# Design review: a minibinder against a Sulfitobacter response regulator

The target is a response regulator from an unclassified Sulfitobacter, possibly a single domain of that protein.

Target sequence: MTTDTLPEEIDGFLAAGMQGCLIKPLRTTMLRDILGRLDDFKQGQGEDIPLIDGDILLELYAVMERSAFVELLVQVVDEIEGARAQVSQYVSNNSYEQLARCAHKVAGSAAVVGASELQQAAAALETAAKVTGRATVVERFSAFDAKAVETAPVLREYRHGL

Starting binder: MIEKLEKILEEGPDDRELLIKAMDEIAKEVKENYPDSYSFRSSVKILFKFAKKSKNPETLASFLRIVLRRFKYFKEYQSN

All structures and shifts in binding described here come from computation, and none has been measured.

## 1. A27L

Binder Ala27 sits in helix 2 and makes no lasting contact with the target. With leucine in its place, computed binding stays level with that of the parent, meaning the best design so far. Leu27 does not engage the target either, so the added hydrophobic bulk probably has nothing to contribute to the interface. Ala27 stays.

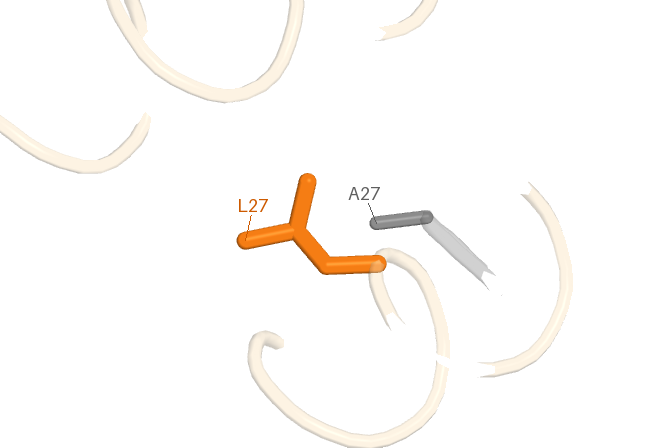
Close-up of A27L, with the old side chain in gray and the new one in orange; target residues, blue when shown, are too distant to appear. Only one of the repeated predictions is pictured each time, with dashes for its possible hydrogen bonds; the text counts only contacts that most of the models share.

## 2. K53R

Binder Lys53, in helix 3, forms a salt bridge with target Glu71. Arginine leaves the modelled interaction about as strong as before. The binder shifts, and Arg53 hydrogen-bonds to target Gln75 instead. Binder Ile46 and Phe50 gain contacts with target Gly108 and Val76, but Ser39, Ser43 and Phe50 lose others, and binder Lys49 approaches the like charge of target Lys105. These effects may cancel, and the change is not kept.

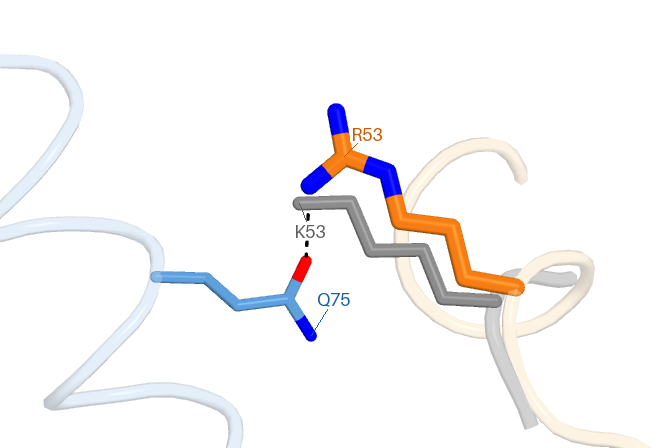
K53R beside target Gln75, with the old binder laid onto the new pose.

## 3. R70A

Binder Arg70, in helix 4, pairs with target Glu59 and hydrogen-bonds to the backbone of target Val112. Cutting it back to alanine is predicted to impair binding severely. The variant cannot be placed reliably on the target. Arginine's long, positively charged side chain probably serves as an anchor between these two target residues, and a methyl group can replace neither interaction. Arg70 stays.

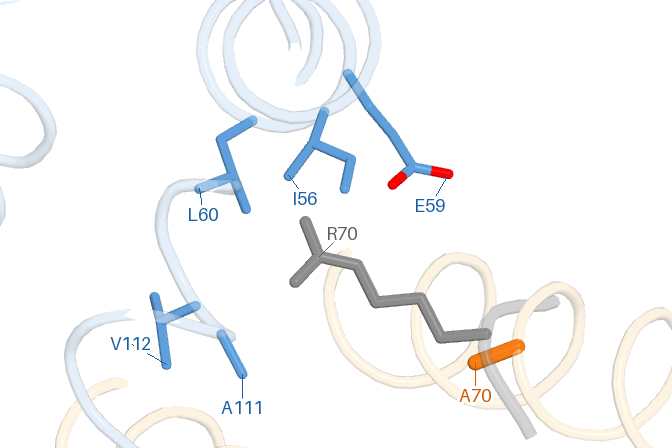
R70A laid onto the parent's pose, with target residues including Glu59 and Val112.

## 4. I66F

Binder Ile66 lies one turn earlier in helix 4, resting against target Glu59 and Val63. The phenylalanine variant underperforms in silico and is set aside. Its placement is uncertain, so no new contacts can be assigned. Since both residues are hydrophobic, shape is the likely issue: a broad, rigid ring may not fit where isoleucine does.

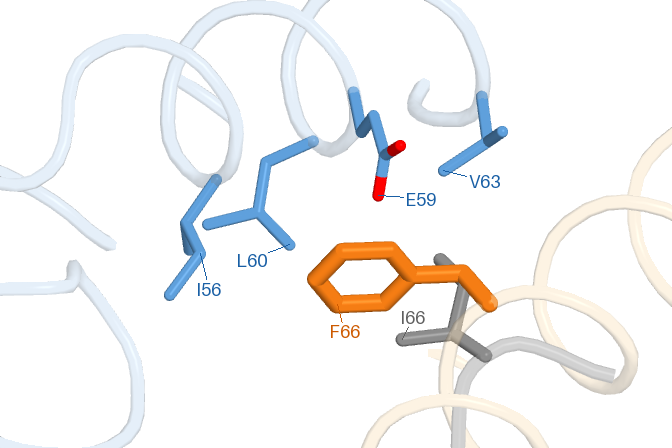
I66F with target Ile56, Glu59, Leu60 and Val63.

## 5. F63L

Binder Phe63, also in helix 4, lies against target Met64. Leucine is predicted to improve binding, and this variant becomes the parent. Binder Leu63 keeps the contact with Met64 and also meets target Val63. The smaller, branched side chain seems to settle against this aliphatic patch more closely than a flat ring can.

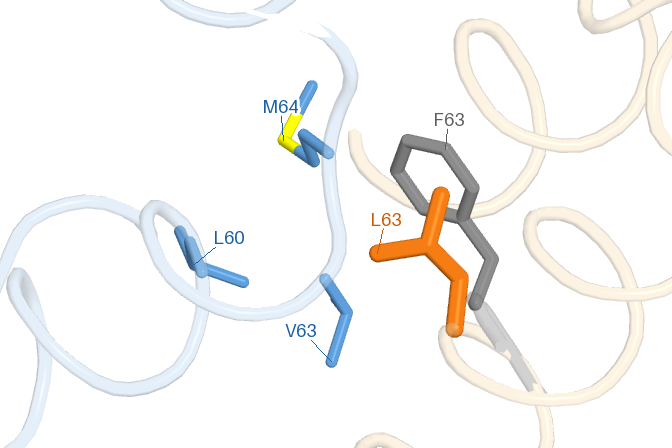
F63L with target Leu60, Val63 and Met64.

## 6. S62G

Binder Ser62, in helix 4, contacts target Val63. When glycine replaces it, computed binding goes up, and the change is carried forward. Gly62 only grazes the valine, while binder Ser54 and Thr59 gain hydrogen bonds to target Glu65. Glycine usually costs helix stability, but removing the side chain here may let this part of the binder sit more comfortably against the target.

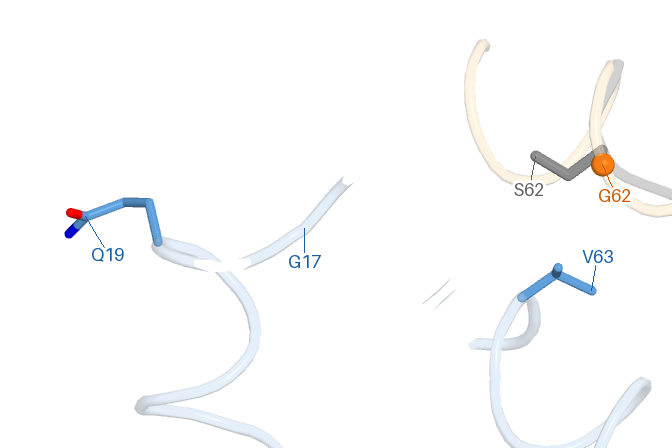
S62G with target Gly17, Gln19 and Val63.

## 7. S42D

In the parent, binder Ser42 of helix 3 just brushes target Lys105 and Gly108. Aspartate makes no appreciable difference to predicted binding. Asp42 has only marginal contact with those residues and target His104. No salt bridge forms with the nearby lysine, which may be why the added charge brings nothing. The parent keeps serine.

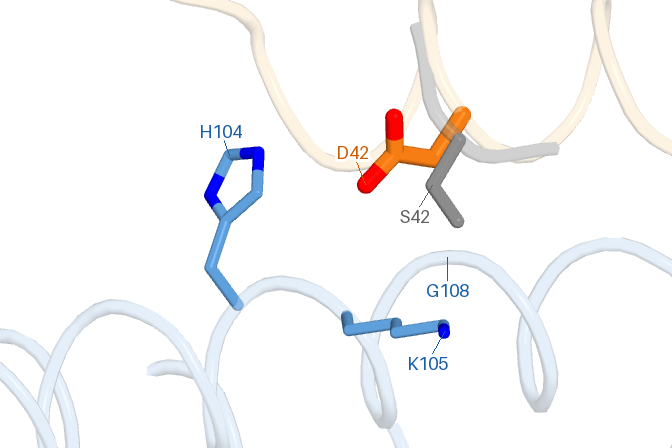
S42D with target His104, Lys105 and Gly108.

## 8. R70A

Alanine again replaces binder Arg70, now in a parent carrying F63L and S62G. Here the arginine retains its salt bridge to target Glu59 but lacks the backbone bond to target Val112. The modelled interaction gets much weaker, and no dependable binding arrangement emerges. This suggests that the charge pair is a large part of what Arg70 supplies. The change is rejected.

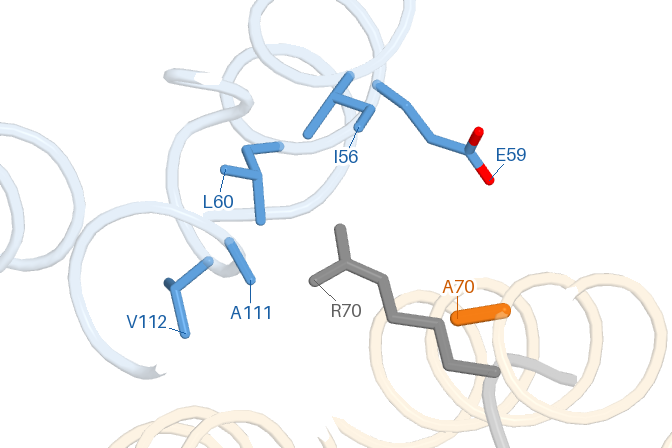
R70A with target Ile56, Glu59, Leu60, Ala111 and Val112.

## 9. L63K

Binder Leu63 covers target Val63 and Met64. Lysine at this position is predicted to weaken binding sharply, and the variant has no well-defined position on the target. Pressing a charged amine onto a nonpolar patch would strip away its water without offering a partner, a plausible cause of the loss. Leucine is retained.

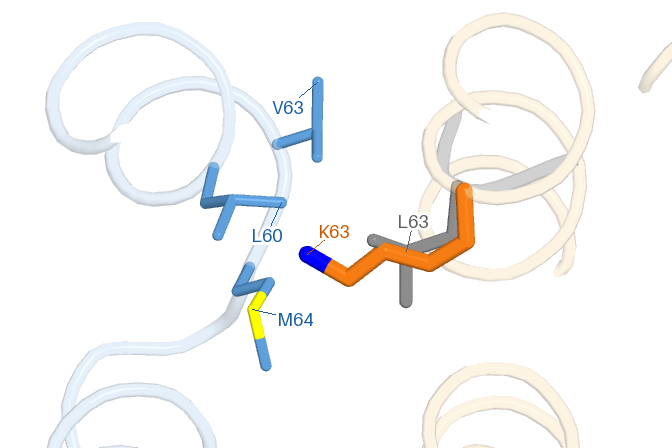
L63K laid onto the parent's pose, with target Leu60, Val63 and Met64.

## 10. D36N

Binder Asp36 sits in a loop and makes only glancing contact with target His104. Its neutral counterpart, asparagine, performs about as well in silico. Asn36 has no persistent target contact, the binder shifts, and its Ser43 comes away from target Gly108. The charge at this peripheral position appears to matter little, and the parent is unchanged.

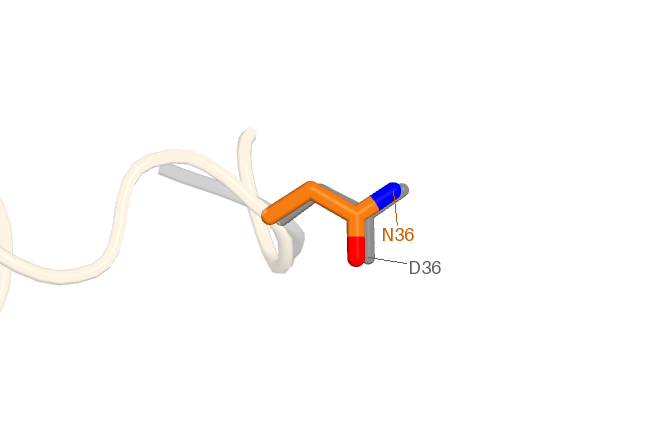
D36N with the old binder laid onto the new pose and no target residue near enough to draw.

## 11. K53S

Serine replaces binder Lys53, the helix 3 partner of target Glu71. Computed binding holds steady. Ser53 makes no stable target contact, so the salt bridge is gone, as are the hydrogen bonds from binder Ser54 and Thr59 to target Glu65. Binder Arg70 regains its bond to the backbone of target Val112. Together with K53R, this suggests that the Glu71 bridge is dispensable or readily compensated. Lys53 stays.

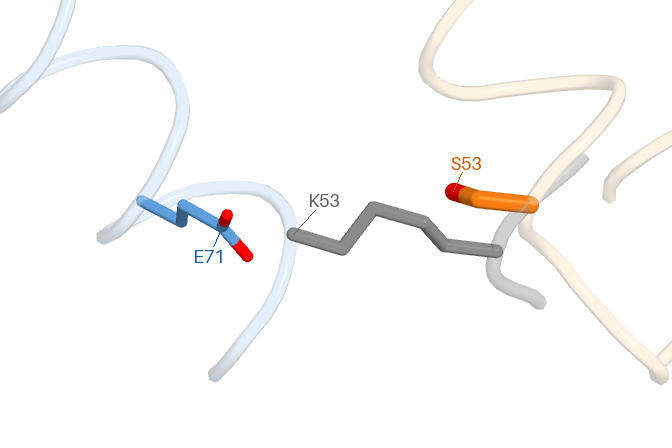
K53S beside target Glu71.

## 12. L63F

This change returns binder Leu63, which touches target Val63 and Met64, to phenylalanine, with Gly62 now in place. The variant underperforms the parent by a wide margin in silico and is dropped. Phe63 contacts only Met64, and binder Ser54 and Thr59 lose their hydrogen bonds to target Glu65. K53S sheds those same bonds at no net cost, so the ring's poorer fit against target Val63 is the likelier explanation.

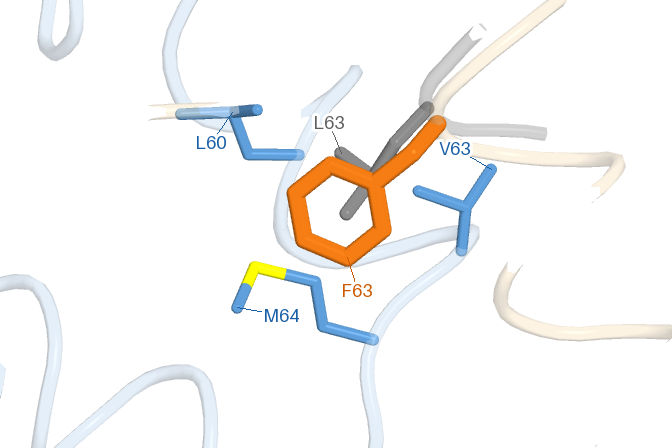
L63F with target Leu60, Val63 and Met64.

## 13. T59E

Binder Thr59, in helix 4, hydrogen-bonds to the backbone of target Val63, and both touches and hydrogen-bonds to target Glu65. Glutamate is predicted to strengthen binding, making this variant the parent.

Binder Glu59 lies along target Met64 and Glu65 and hydrogen-bonds to the latter's backbone. Binder Asn56 gains packing and a hydrogen bond with Glu65, while binder Ser54 loses its bond there and Ser43 loses contact with target Gly108. Neighbouring glutamates might be expected to repel, but the longer side chain probably pays its way by covering the target loop and reaching its backbone.

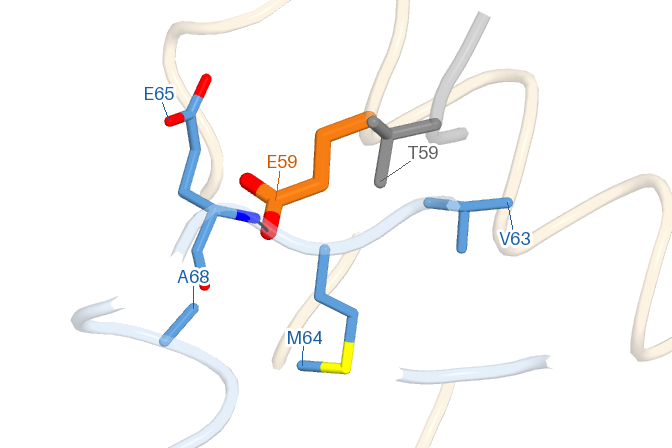
T59E with target Val63, Met64, Glu65 and Ala68.

## 14. S39Y

Binder Ser39, in helix 3, rests on target Ala107. With tyrosine there, predicted binding is essentially unchanged. Tyr39 keeps that contact and reaches target Gln119, while the backbones of binder residues 38 and 39 hydrogen-bond to target His104. The contacts do not explain why these additions bring no gain. Ser39 stays.

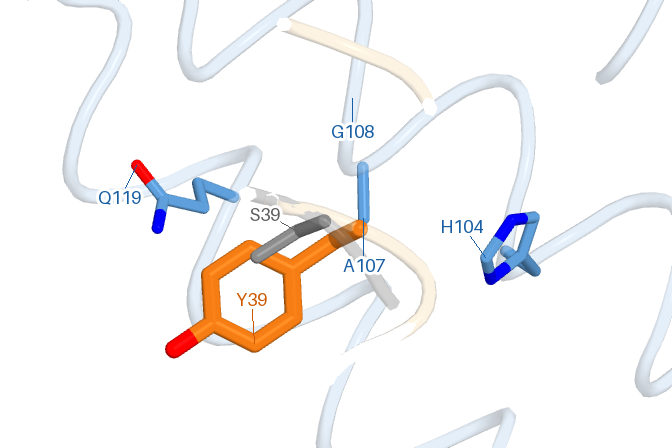
S39Y with target His104, Ala107, Gly108 and Gln119.

## 15. E59L

Leucine replaces binder Glu59, which lies against target Met64 and Glu65 and bonds to the Glu65 backbone. Computed binding goes down steeply, and the complex can no longer be modelled with confidence. Threonine and glutamate both offer side-chain hydrogen bonds to this stretch of the target. Leucine cannot, so the position probably needs a polar group as well as packing. Glutamate is retained.

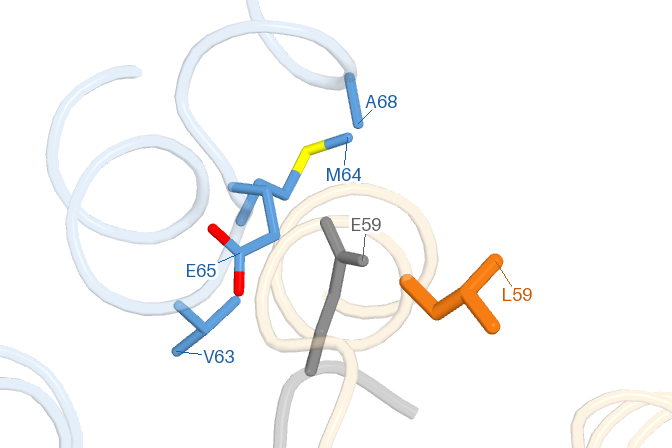
E59L laid onto the parent's pose, with target Val63, Met64, Glu65 and Ala68.

## 16. F50K

Binder Phe50, in helix 3, nestles among target Met64, Ala68, Glu71, Leu72 and Gln75. Changing it to lysine is predicted to impair binding. The binder adopts a different pose, in which Lys50 merely skims target Val63. Although Glu71 offers an opposite charge, the site appears to depend on the broad nonpolar surface of the ring. Phe50 stays.

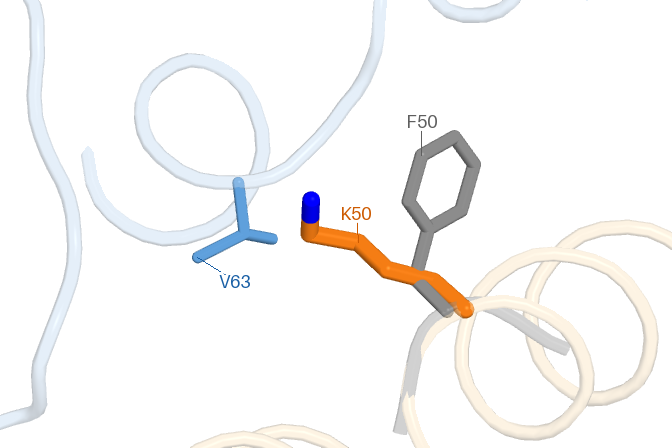
F50K near target Val63, with the old binder laid onto the new pose.

## 17. Y38K

Binder Tyr38, in helix 3, leans on target His104, Glu126 and Lys130. With lysine in its place, the modelled interaction gets stronger, and the change is carried forward. Lys38 keeps only the His104 contact. Elsewhere, binder Ser43 returns to target Gly108 and binder Lys49 hydrogen-bonds to target Gln75. No salt bridge to Glu126 appears, so the benefit may come from helix 3 seating better without the bulky ring.

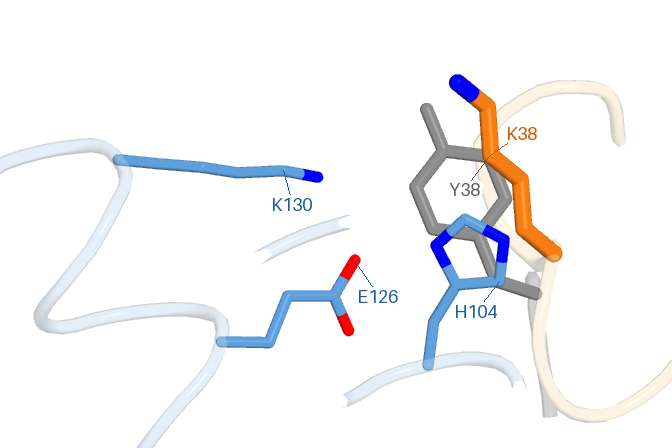
Y38K with target His104, Glu126 and Lys130.

## 18. N56S

Binder Asn56, in the loop between helices 3 and 4, touches target Glu65 and hydrogen-bonds to it. Serine is predicted to weaken binding. Ser56 loses the hydrogen bond and keeps only faint contact with Glu65, probably because it is too short to span the gap. Asparagine is retained.

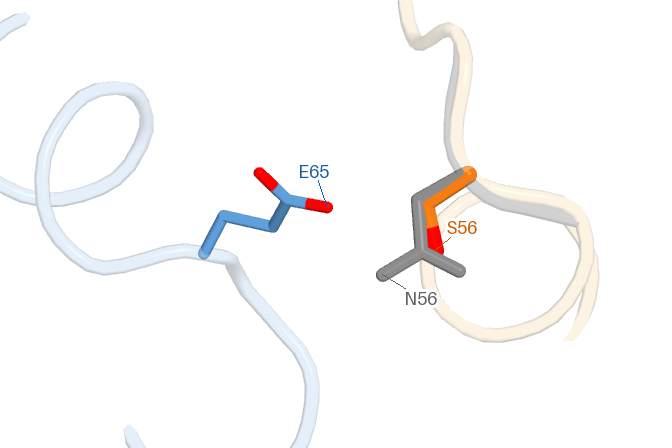
N56S beside target Glu65, with the old binder laid onto the new pose.

## The resulting design

The best design is the variant from trial 17, carrying Y38K, T59E, S62G and F63L. It far outperforms the starting binder in silico, and its interface is predicted with confidence.

Final binder: MIEKLEKILEEGPDDRELLIKAMDEIAKEVKENYPDSKSFRSSVKILFKFAKKSKNPEELAGLLRIVLRRFKYFKEYQSN

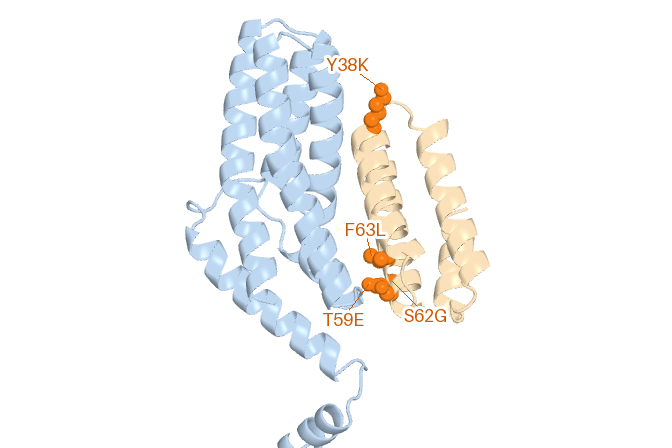
The whole final complex, with the target in pale blue, the binder in pale orange and the side chains that differ from the start as orange spheres.

## What this target wants from a binder

The predictions favor a closely fitted hydrophobic centre presented by binder helices 3 and 4. Binder Phe50 supplies a ring to the site around target Met64, Ala68 and Leu72. Binder Leu63 and Ile66 cover the patch formed by target Leu60, Val63 and Met64, where branched aliphatic side chains do better than phenylalanine. Binder Ile46 and Leu47 contact target Val112, though neither is varied here.

Around that centre, the predictions favor polar side chains long enough to reach specific partners. Binder Arg70 pairs with target Glu59, as does the untested Arg69. Binder Glu59 and Asn56 hydrogen-bond to the target loop at Glu65. Glycine at binder position 62 and lysine at 38 are also favored, perhaps because they let other residues engage.

The changes to avoid, by these predictions, are lysine at binder positions 50 or 63, phenylalanine at 63 or 66, leucine at 59, and shortening Arg70 or Asn56. The substitutions tried at binder positions 27, 36, 39, 42 and 53 leave computed binding about the same, even where they add contacts or remove a salt bridge.